# Substitutions in a minibinder against a PLAT domain-containing protein

The target was a PLAT domain-containing protein from Mesangiospermae, possibly a single domain of it.

Target sequence: MTNRLFCTLTFLALYLSVAQGLFKSMQEKCVYTLYVKTGTFLTIGTNAKIGVTLTNAKGKSVRVPDLRKWGIMEHGHSYFQRGNLDVFSSRAPCVAFPLCQLNLTVSGGTLLNSWYCEYVDVTSTDPHKNCSKTIFDVKQWLVAGHLSASVDKCNRKVHSPRNGTPVAGNGVLREGGSAASESQ

Starting binder sequence: DLEEGRKLLRIYLQGSSDDNFERRFDAVEADYRAARSPGEREAILARAERIIEEAKRDAVRRLAAQ

Predicted starting complex, target first:
Amino acid sequence: MTNRLFCTLTFLALYLSVAQGLFKSMQEKCVYTLYVKTGTFLTIGTNAKIGVTLTNAKGKSVRVPDLRKWGIMEHGHSYFQRGNLDVFSSRAPCVAFPLCQLNLTVSGGTLLNSWYCEYVDVTSTDPHKNCSKTIFDVKQWLVAGHLSASVDKCNRKVHSPRNGTPVAGNGVLREGGSAASESQ
Amino acid sequence: DLEEGRKLLRIYLQGSSDDNFERRFDAVEADYRAARSPGEREAILARAERIIEEAKRDAVRRLAAQ
Repeated sequence: MTNRLFCTLTFLALYLSVAQGLFKSMQEKCVYTLYVKTGTFLTIGTNAKIGVTLTNAKGKSVRVPDLRKWGIMEHGHSYFQRGNLDVFSSRAPCVAFPLCQLNLTVSGGTLLNSWYCEYVDVTSTDPHKNCSKTIFDVKQWLVAGHLSASVDKCNRKVHSPRNGTPVAGNGVLREGGSAASESQ
Repeated sequence: DLEEGRKLLRIYLQGSSDDNFERRFDAVEADYRAARSPGEREAILARAERIIEEAKRDAVRRLAAQ
């Protein structure tokens, strides 16, 4: 009894491990390009670690804990300084477009760092040449006392059921006939 | 601009009961509206920057004491 159960569990565990490896190797990659504008008023910028999380309407995310690692500006460039328009790009697993929620975080550095983010412009491109572009007007300070900023542009209206046939016996309420909307 | 300066000031003043910074910034805004030359406006914006820098140092002291 114990030997059959042990063999079954070890086989299942091995199968799941192989399946997970094959799934990861087949995962599509998208190119994500971010243009990040730092403001000019009352700030010199920041050397703190800037994190970005981009989320779609279904709650799936692209997480970039240290956005400078995606930086594609010239060598020696100082990111997130006064007036900068910084460009970041990398490949990451695809999530369904559009990415409609942005969260910025600041970590590390000193409490004296100050950063005003004007906007984040996100372009997502999949291997099939589909693309999506979302501009997040951030217009928020990331400073001591306020170390995270969020912008939500997702349309999360209550999903209308599909048009159904009336149920016998009573009148049928037909909600608006929208299928799932494309995101903005 | 002074709108963004006010937003930043209010962030630094979170958790403070001292309204002196807010009153000083109100005076800056009033003087800015009354200014007649770019030179006057520049001097008034420098006052705004000093108020905000003082509020920043005060906020850092409060947070470091936690």

All structures and outcomes here were predicted by computer, and none was measured in the laboratory.

Mutant 1. Glu53Lys reversed a charge in helix 3 of the binder. The starting design could not be placed reliably on the target, so Glu53 had no assignable partners. The mutant underperformed in silico and was dropped. Its placement was also uncertain, leaving no contacts to explain the result.

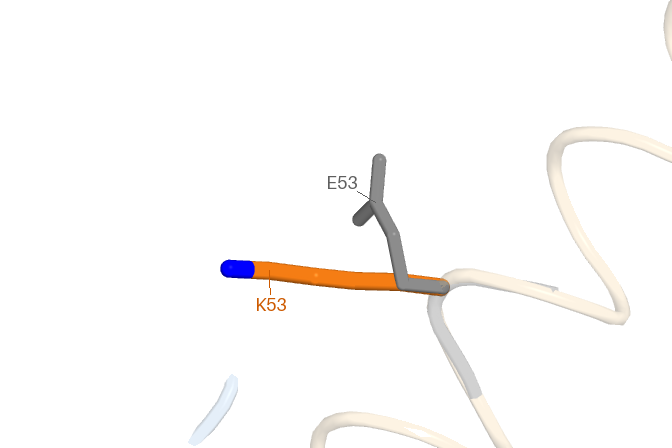
Glu53Lys, with the old binder laid onto the new pose, the old side chain gray and the new one orange; target residues, blue in close-ups, are too distant to appear. Only one of the repeated predictions is pictured each time, with dashes for its possible hydrogen bonds; the discussion ignores those that don't recur across predictions.

Mutant 2. Asp1Phe + Leu8Tyr + Ile52Gln put aromatic rings at the binder's N-terminus and in helix 1, and a polar amide in helix 3. None of the old residues had known partners. The combination was predicted to bind more weakly than the starting design. No dependable binding mode emerged, and the effects of the substitutions could not be separated.

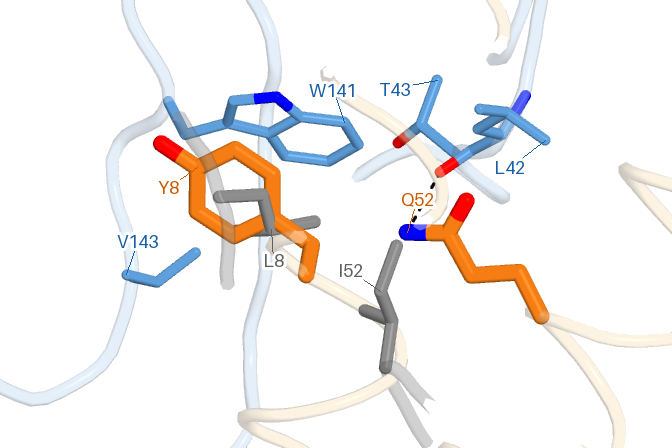
Leu8Tyr + Ile52Gln, shown with target Leu42, Thr43, Trp141 and Val143.

Mutant 3. Ile52Ala cut a branched hydrophobic side chain in helix 3, its contacts still undefined, down to a methyl group. This was expected to hurt, so the starting design stayed. Losing nonpolar surface may have mattered, but the model was too uncertain to show it.

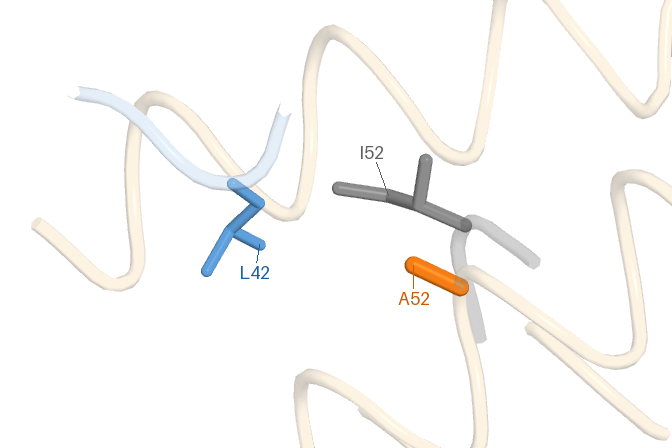
Ile52Ala, shown with target Leu42.

Mutant 4. Glu4Val + Gln14Glu + Leu63Phe removed an acid from helix 1, added one in the following loop and placed a ring in helix 3 of the unplaced starting design. Together they were predicted to be damaging and were discarded. The binder again found no clear site, so the cause remained unknown.

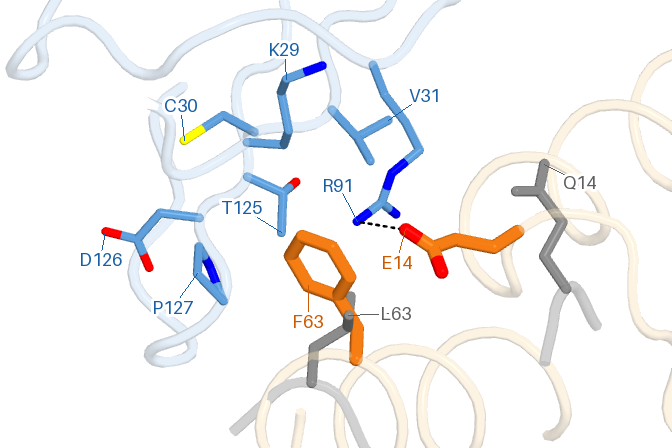
Gln14Glu + Leu63Phe, with the old binder overlaid on the new pose and target residues including Lys29, Val31, Arg91 and Asp126.

Mutant 5. Leu2Phe + Glu4Leu + Leu8Tyr brought bulky, largely nonpolar side chains to the binder's opening loop and helix 1, where no contacts had been established. The mutant underperformed the starting design in silico. The added hydrophobic surface did not give it a well-defined position on the target.

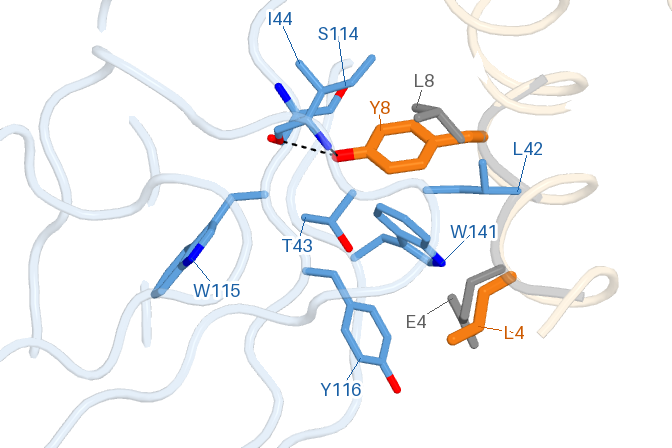
Glu4Leu + Leu8Tyr, with the old binder overlaid on the new pose and target residues including Leu42, Trp115, Tyr116 and Trp141.

Mutant 6. Ile11Phe + Ala59Tyr + Leu63Gln added rings to helices 1 and 3 and made a leucine near the binder's C-terminus polar. The old residues' partners were likewise unknown. Weaker binding was predicted, and the starting design remained the best design so far. With the placement still doubtful, no structural reason could be given.

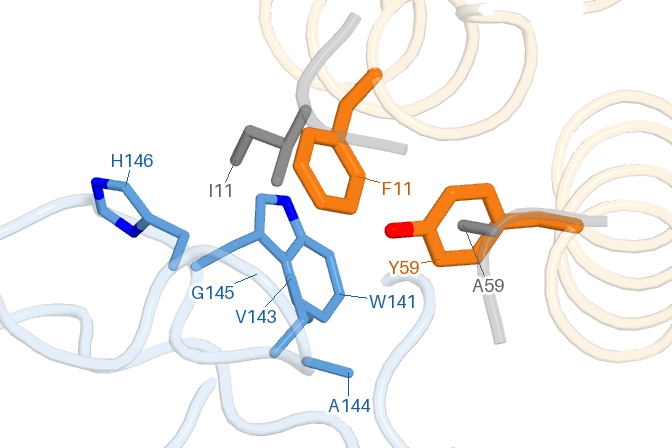
Ile11Phe + Ala59Tyr, shown with target Trp141, Val143, Ala144, Gly145 and His146.

Mutant 7. Glu22Asp + Leu45Lys + Ala59Tyr shortened an acid in helix 2 and introduced a lysine and a tyrosine in helix 3, all at positions without defined contacts. The mutant was predicted to bind more tightly and became the best design so far, with all three substitutions carried forward. The binder now had a credible position: Lys45 lay against target Phe41, and Tyr59 rested on the target loop at Ala144 and Gly145. Asp22 made no consistent contact. A lysine's methylene groups can cover an aromatic ring, and small loop residues leave room for a tyrosine, so helix 3 may have been anchored toward both ends. No substitution could be credited alone, and Ala59Tyr had not sufficed in mutant 6.

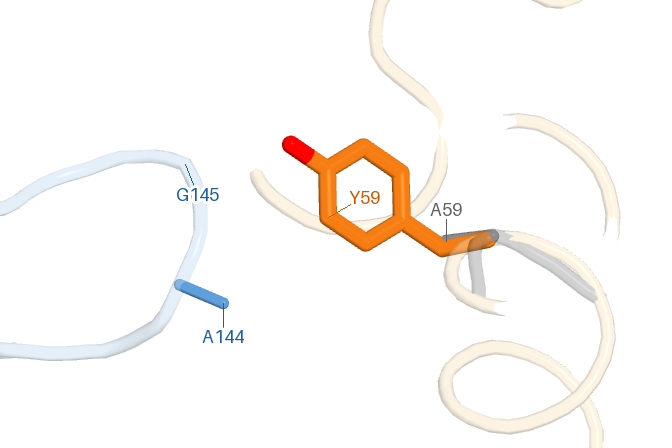
Ala59Tyr with target Ala144 and Gly145, the old binder overlaid on the new pose.

Mutant 8. Leu8Met replaced a helix 1 leucine that sat against target Trp141 and Val143 with an unbranched side chain of similar size. It was predicted to be severely damaging and was rejected. The binder could no longer be placed with confidence. Leucine's branched shape probably fitted this hydrophobic patch in a way that the more flexible methionine could not, even though the exchange is usually considered conservative.

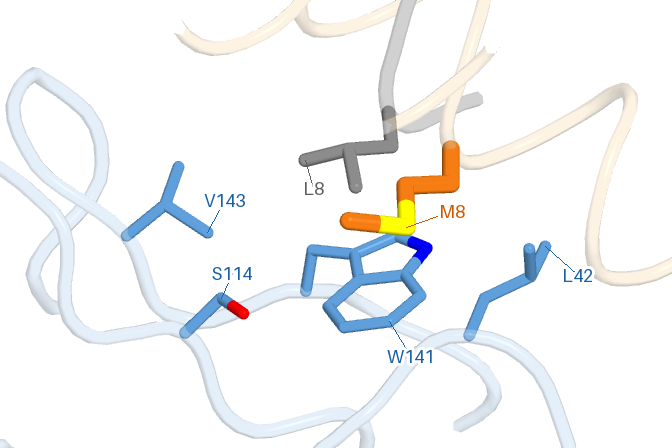
Leu8Met, shown with target Leu42, Ser114, Trp141 and Val143.

Mutant 9. Ile11Phe enlarged a helix 1 residue nestled among target Trp141, Val143, Gly145 and His146. The substitution was expected to hurt, and Ile11 was retained. Phe11 touched only Val143, and the binder shifted. Its Ala48 and Glu49 reached target Phe41, and Glu49 formed a salt bridge with target Arg82, but its Glu4 left target Phe41, Tyr116 and Glu118. The ring was probably too bulky for the site, and the gains along helix 3 apparently did not repay the losses along helix 1.

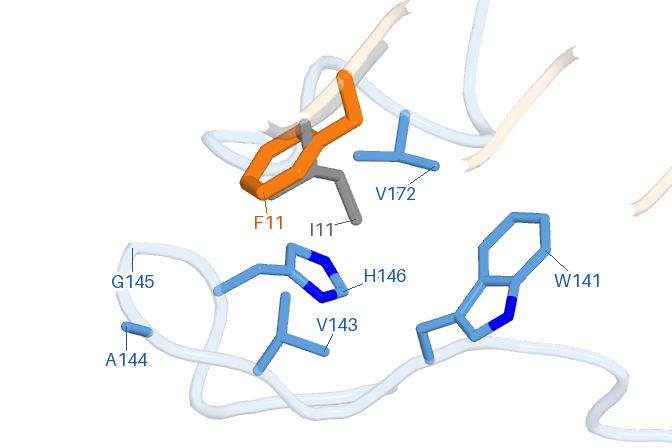
Ile11Phe, shown with target residues including Trp141, Val143, Gly145 and His146.

Mutant 10. Glu53Lys was made again, this time on mutant 7, where Glu53 had no lasting contact with the target. Here it was predicted to be advantageous and joined the best design so far. Lys53 only grazed target Leu42 and Thr43, but other contacts changed. Binder Ala48 and Glu49 settled against target Phe41, binder Gln14 traded a hydrogen bond to the backbone of target Gly145 for one to His146, and binder Leu8 and Ile11 lost touch with target Val143. The benefit may have come from this adjustment more than from the lysine's own contacts. That would fit mutant 1, where the same substitution had no settled interface to adjust.

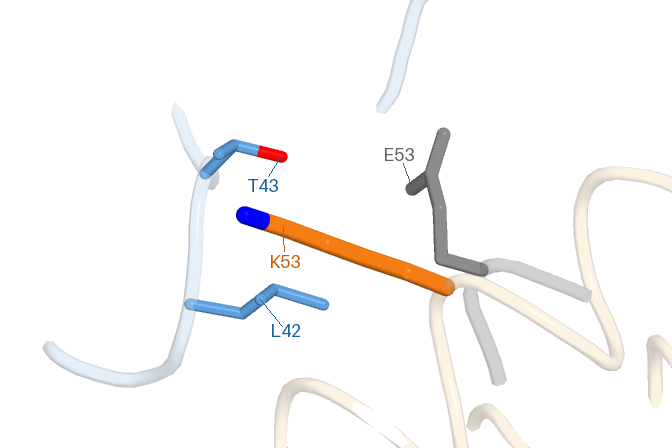
Glu53Lys, shown with target Leu42 and Thr43.

Mutant 11. Ile52Val removed one carbon from a helix 3 side chain that touched target Phe41 and Leu42. The mutant outperformed the best design so far in silico and replaced it. Val52 kept only the Phe41 contact. Binder Lys45 gained a hydrogen bond to target Thr40 and renewed its contact with Phe41, although it also approached the like-charged target Arg82. A slightly smaller side chain may have let helix 3 sit better against this loop. Alanine and glutamine, tried earlier, gave up more hydrophobic character, but they were tested on the unplaced starting design, so the comparison was loose.

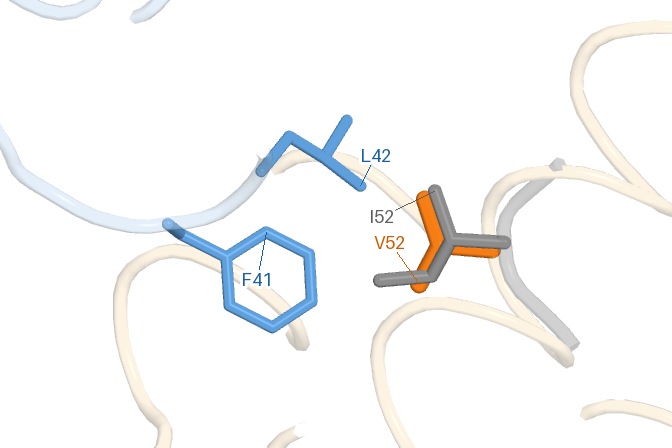
Ile52Val, shown with target Phe41 and Leu42.

Mutant 12. Lys7Glu + Glu49Arg + Tyr59Phe altered binder residues that hydrogen-bonded to the target's backbone: Lys7 in helix 1 to Lys139, and Glu49 and Tyr59 in helix 3 to Leu42 and Ala144, respectively. Glu49 also leaned on target Phe41 and Leu42. The mutant was predicted to bind far more weakly and was dropped. No reliable binding mode survived. Glutamate cannot replace lysine as a hydrogen bond donor, phenylalanine lacks tyrosine's hydroxyl, and Arg49 may have been repelled by target Arg82. Any of these could have contributed, since none was tested separately.

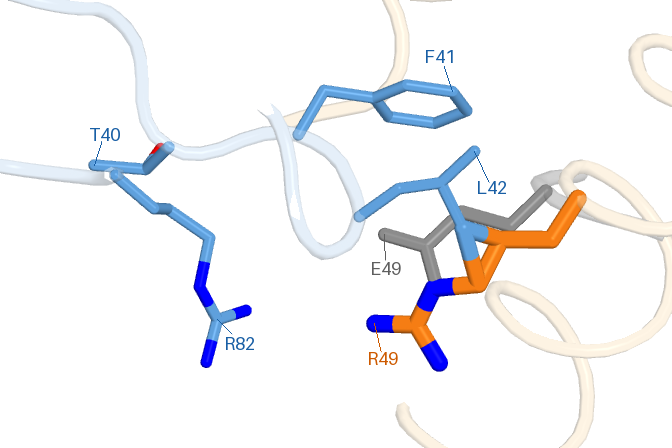
Glu49Arg, shown with target Thr40, Phe41, Leu42 and Arg82.

Mutant 13. Pro38Ser exchanged a rigid residue at the start of helix 3, which had no regular partner on the target, for a small polar one. It was predicted to be tolerated, with about the same result as the best design so far, and was not adopted. Ser38 also stayed out of the interface, which probably explained the lack of effect.

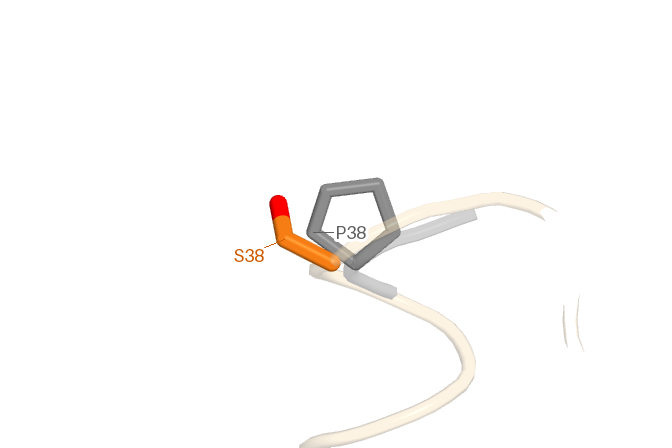
Pro38Ser, with no target residue near enough to be drawn.

Mutant 14. Glu4Tyr replaced a helix 1 acid that lay against target Gly39, Phe41 and Tyr116 and hydrogen-bonded to the backbone of Thr40 and Phe41. Glu4 also sat near the like-charged target Glu118, and its own backbone bonded to target Trp141. The mutant underperformed badly in silico, so Glu4 stayed. Tyr4 touched Phe41, Tyr116 and Trp141 and kept the Trp141 hydrogen bond, but the bonds to the loop backbone disappeared. Binder Leu2 gained contact with Phe41, while binder Ala48 lost it and binder Lys45 lost its bond to Thr40. The carboxylate's hold on the loop seemed to be worth more than aromatic packing or relief from charge repulsion.

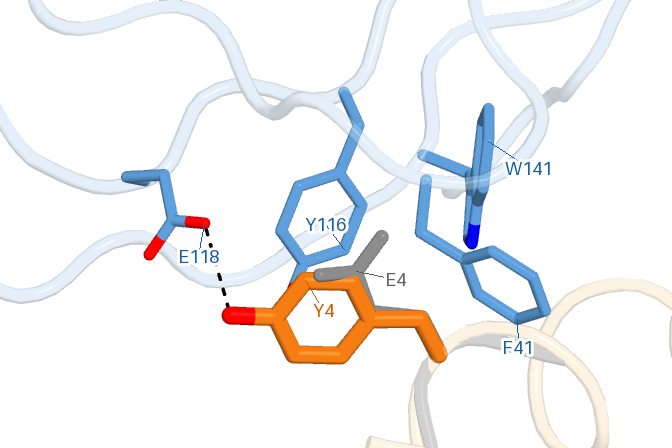
Glu4Tyr with target Phe41, Tyr116, Glu118 and Trp141, the old binder overlaid on the new pose.

Mutant 15. Ile44Val trimmed a helix 3 residue that had no persistent contact with the target. It was expected neither to help nor to hurt, and Ile44 was kept. Val44 did not engage the target either. The same chemical change had been favored at position 52, presumably because that position lay in the interface.

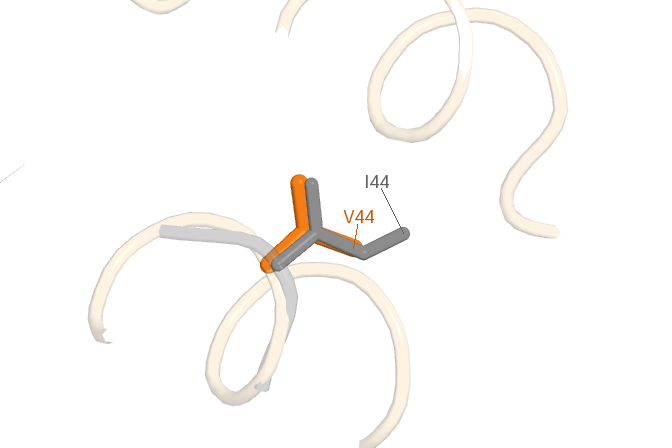
Ile44Val, with no target residue close enough to appear.

Mutant 16. Lys7Leu + Val60Tyr + Leu63Phe removed the helix 1 amine that bonded to the backbone of target Lys139 and enlarged two helix 3 residues. Val60 had rested on target Leu111 and Leu112, and Leu63 on target Ala144. Much weaker binding was predicted, and the mutant was set aside. Leu7 met target Tyr116 but lacked the hydrogen bond, Tyr60 merely brushed Leu112 and Ala144, and Phe63 had no stable partner. Binder Lys56 also lost its packing and hydrogen bond with target Leu112. The rings may have been too large to let this end of helix 3 lie close, though their effect could not be separated from the loss of Lys7.

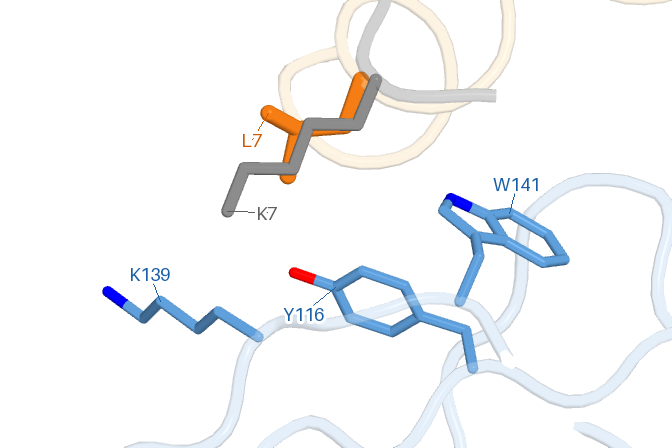
Lys7Leu, shown with target Tyr116, Lys139 and Trp141.

The best design overall was mutant 11, which carried Glu22Asp + Leu45Lys + Ile52Val + Glu53Lys + Ala59Tyr. It far outperformed the starting design in silico, and its interface was modelled with confidence.

Final binder sequence: DLEEGRKLLRIYLQGSSDDNFDRRFDAVEADYRAARSPGEREAIKARAERIVKEAKRDYVRRLAAQ

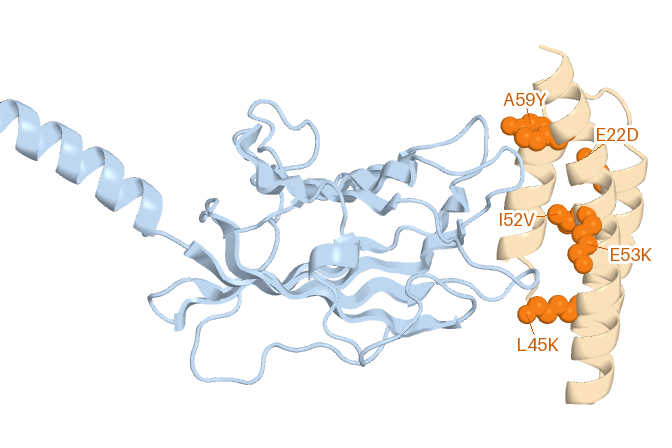
The whole final complex, with the target pale blue, the binder pale orange and the side chains that differ from the start as orange spheres.

The predictions favored a binder that covered the target's hydrophobic residues while hydrogen-bonding to the backbone around them. On helix 1, that meant glutamate at position 4 for the backbone of target Thr40 and Phe41, and branched aliphatic residues, Leu8 and Ile11, against target Trp141. Binder Lys7 and Gln14 added hydrogen bonds to the target's Lys139 backbone and to His146, although their individual value was not isolated.

On helix 3, the favored design met target Phe41 and Leu42 with compact Ala48 and Val52 and the long, charged side chains of Lys45, Glu49 and Lys53. Farther along, binder Lys56 and Val60 held the target's Leu111–Leu112 loop, while binder Tyr59 bonded to the backbone of target Ala144 and Leu63 lay against that residue. Binder positions 38 and 44 were indifferent to the substitutions tried.

The predictions argued against methionine at binder position 8, against aromatic rings at 4 and 11 and, less certainly, against rings at 60 and 63. They also disfavored giving up hydrogen bonds to the target's backbone in exchange for more hydrophobic bulk.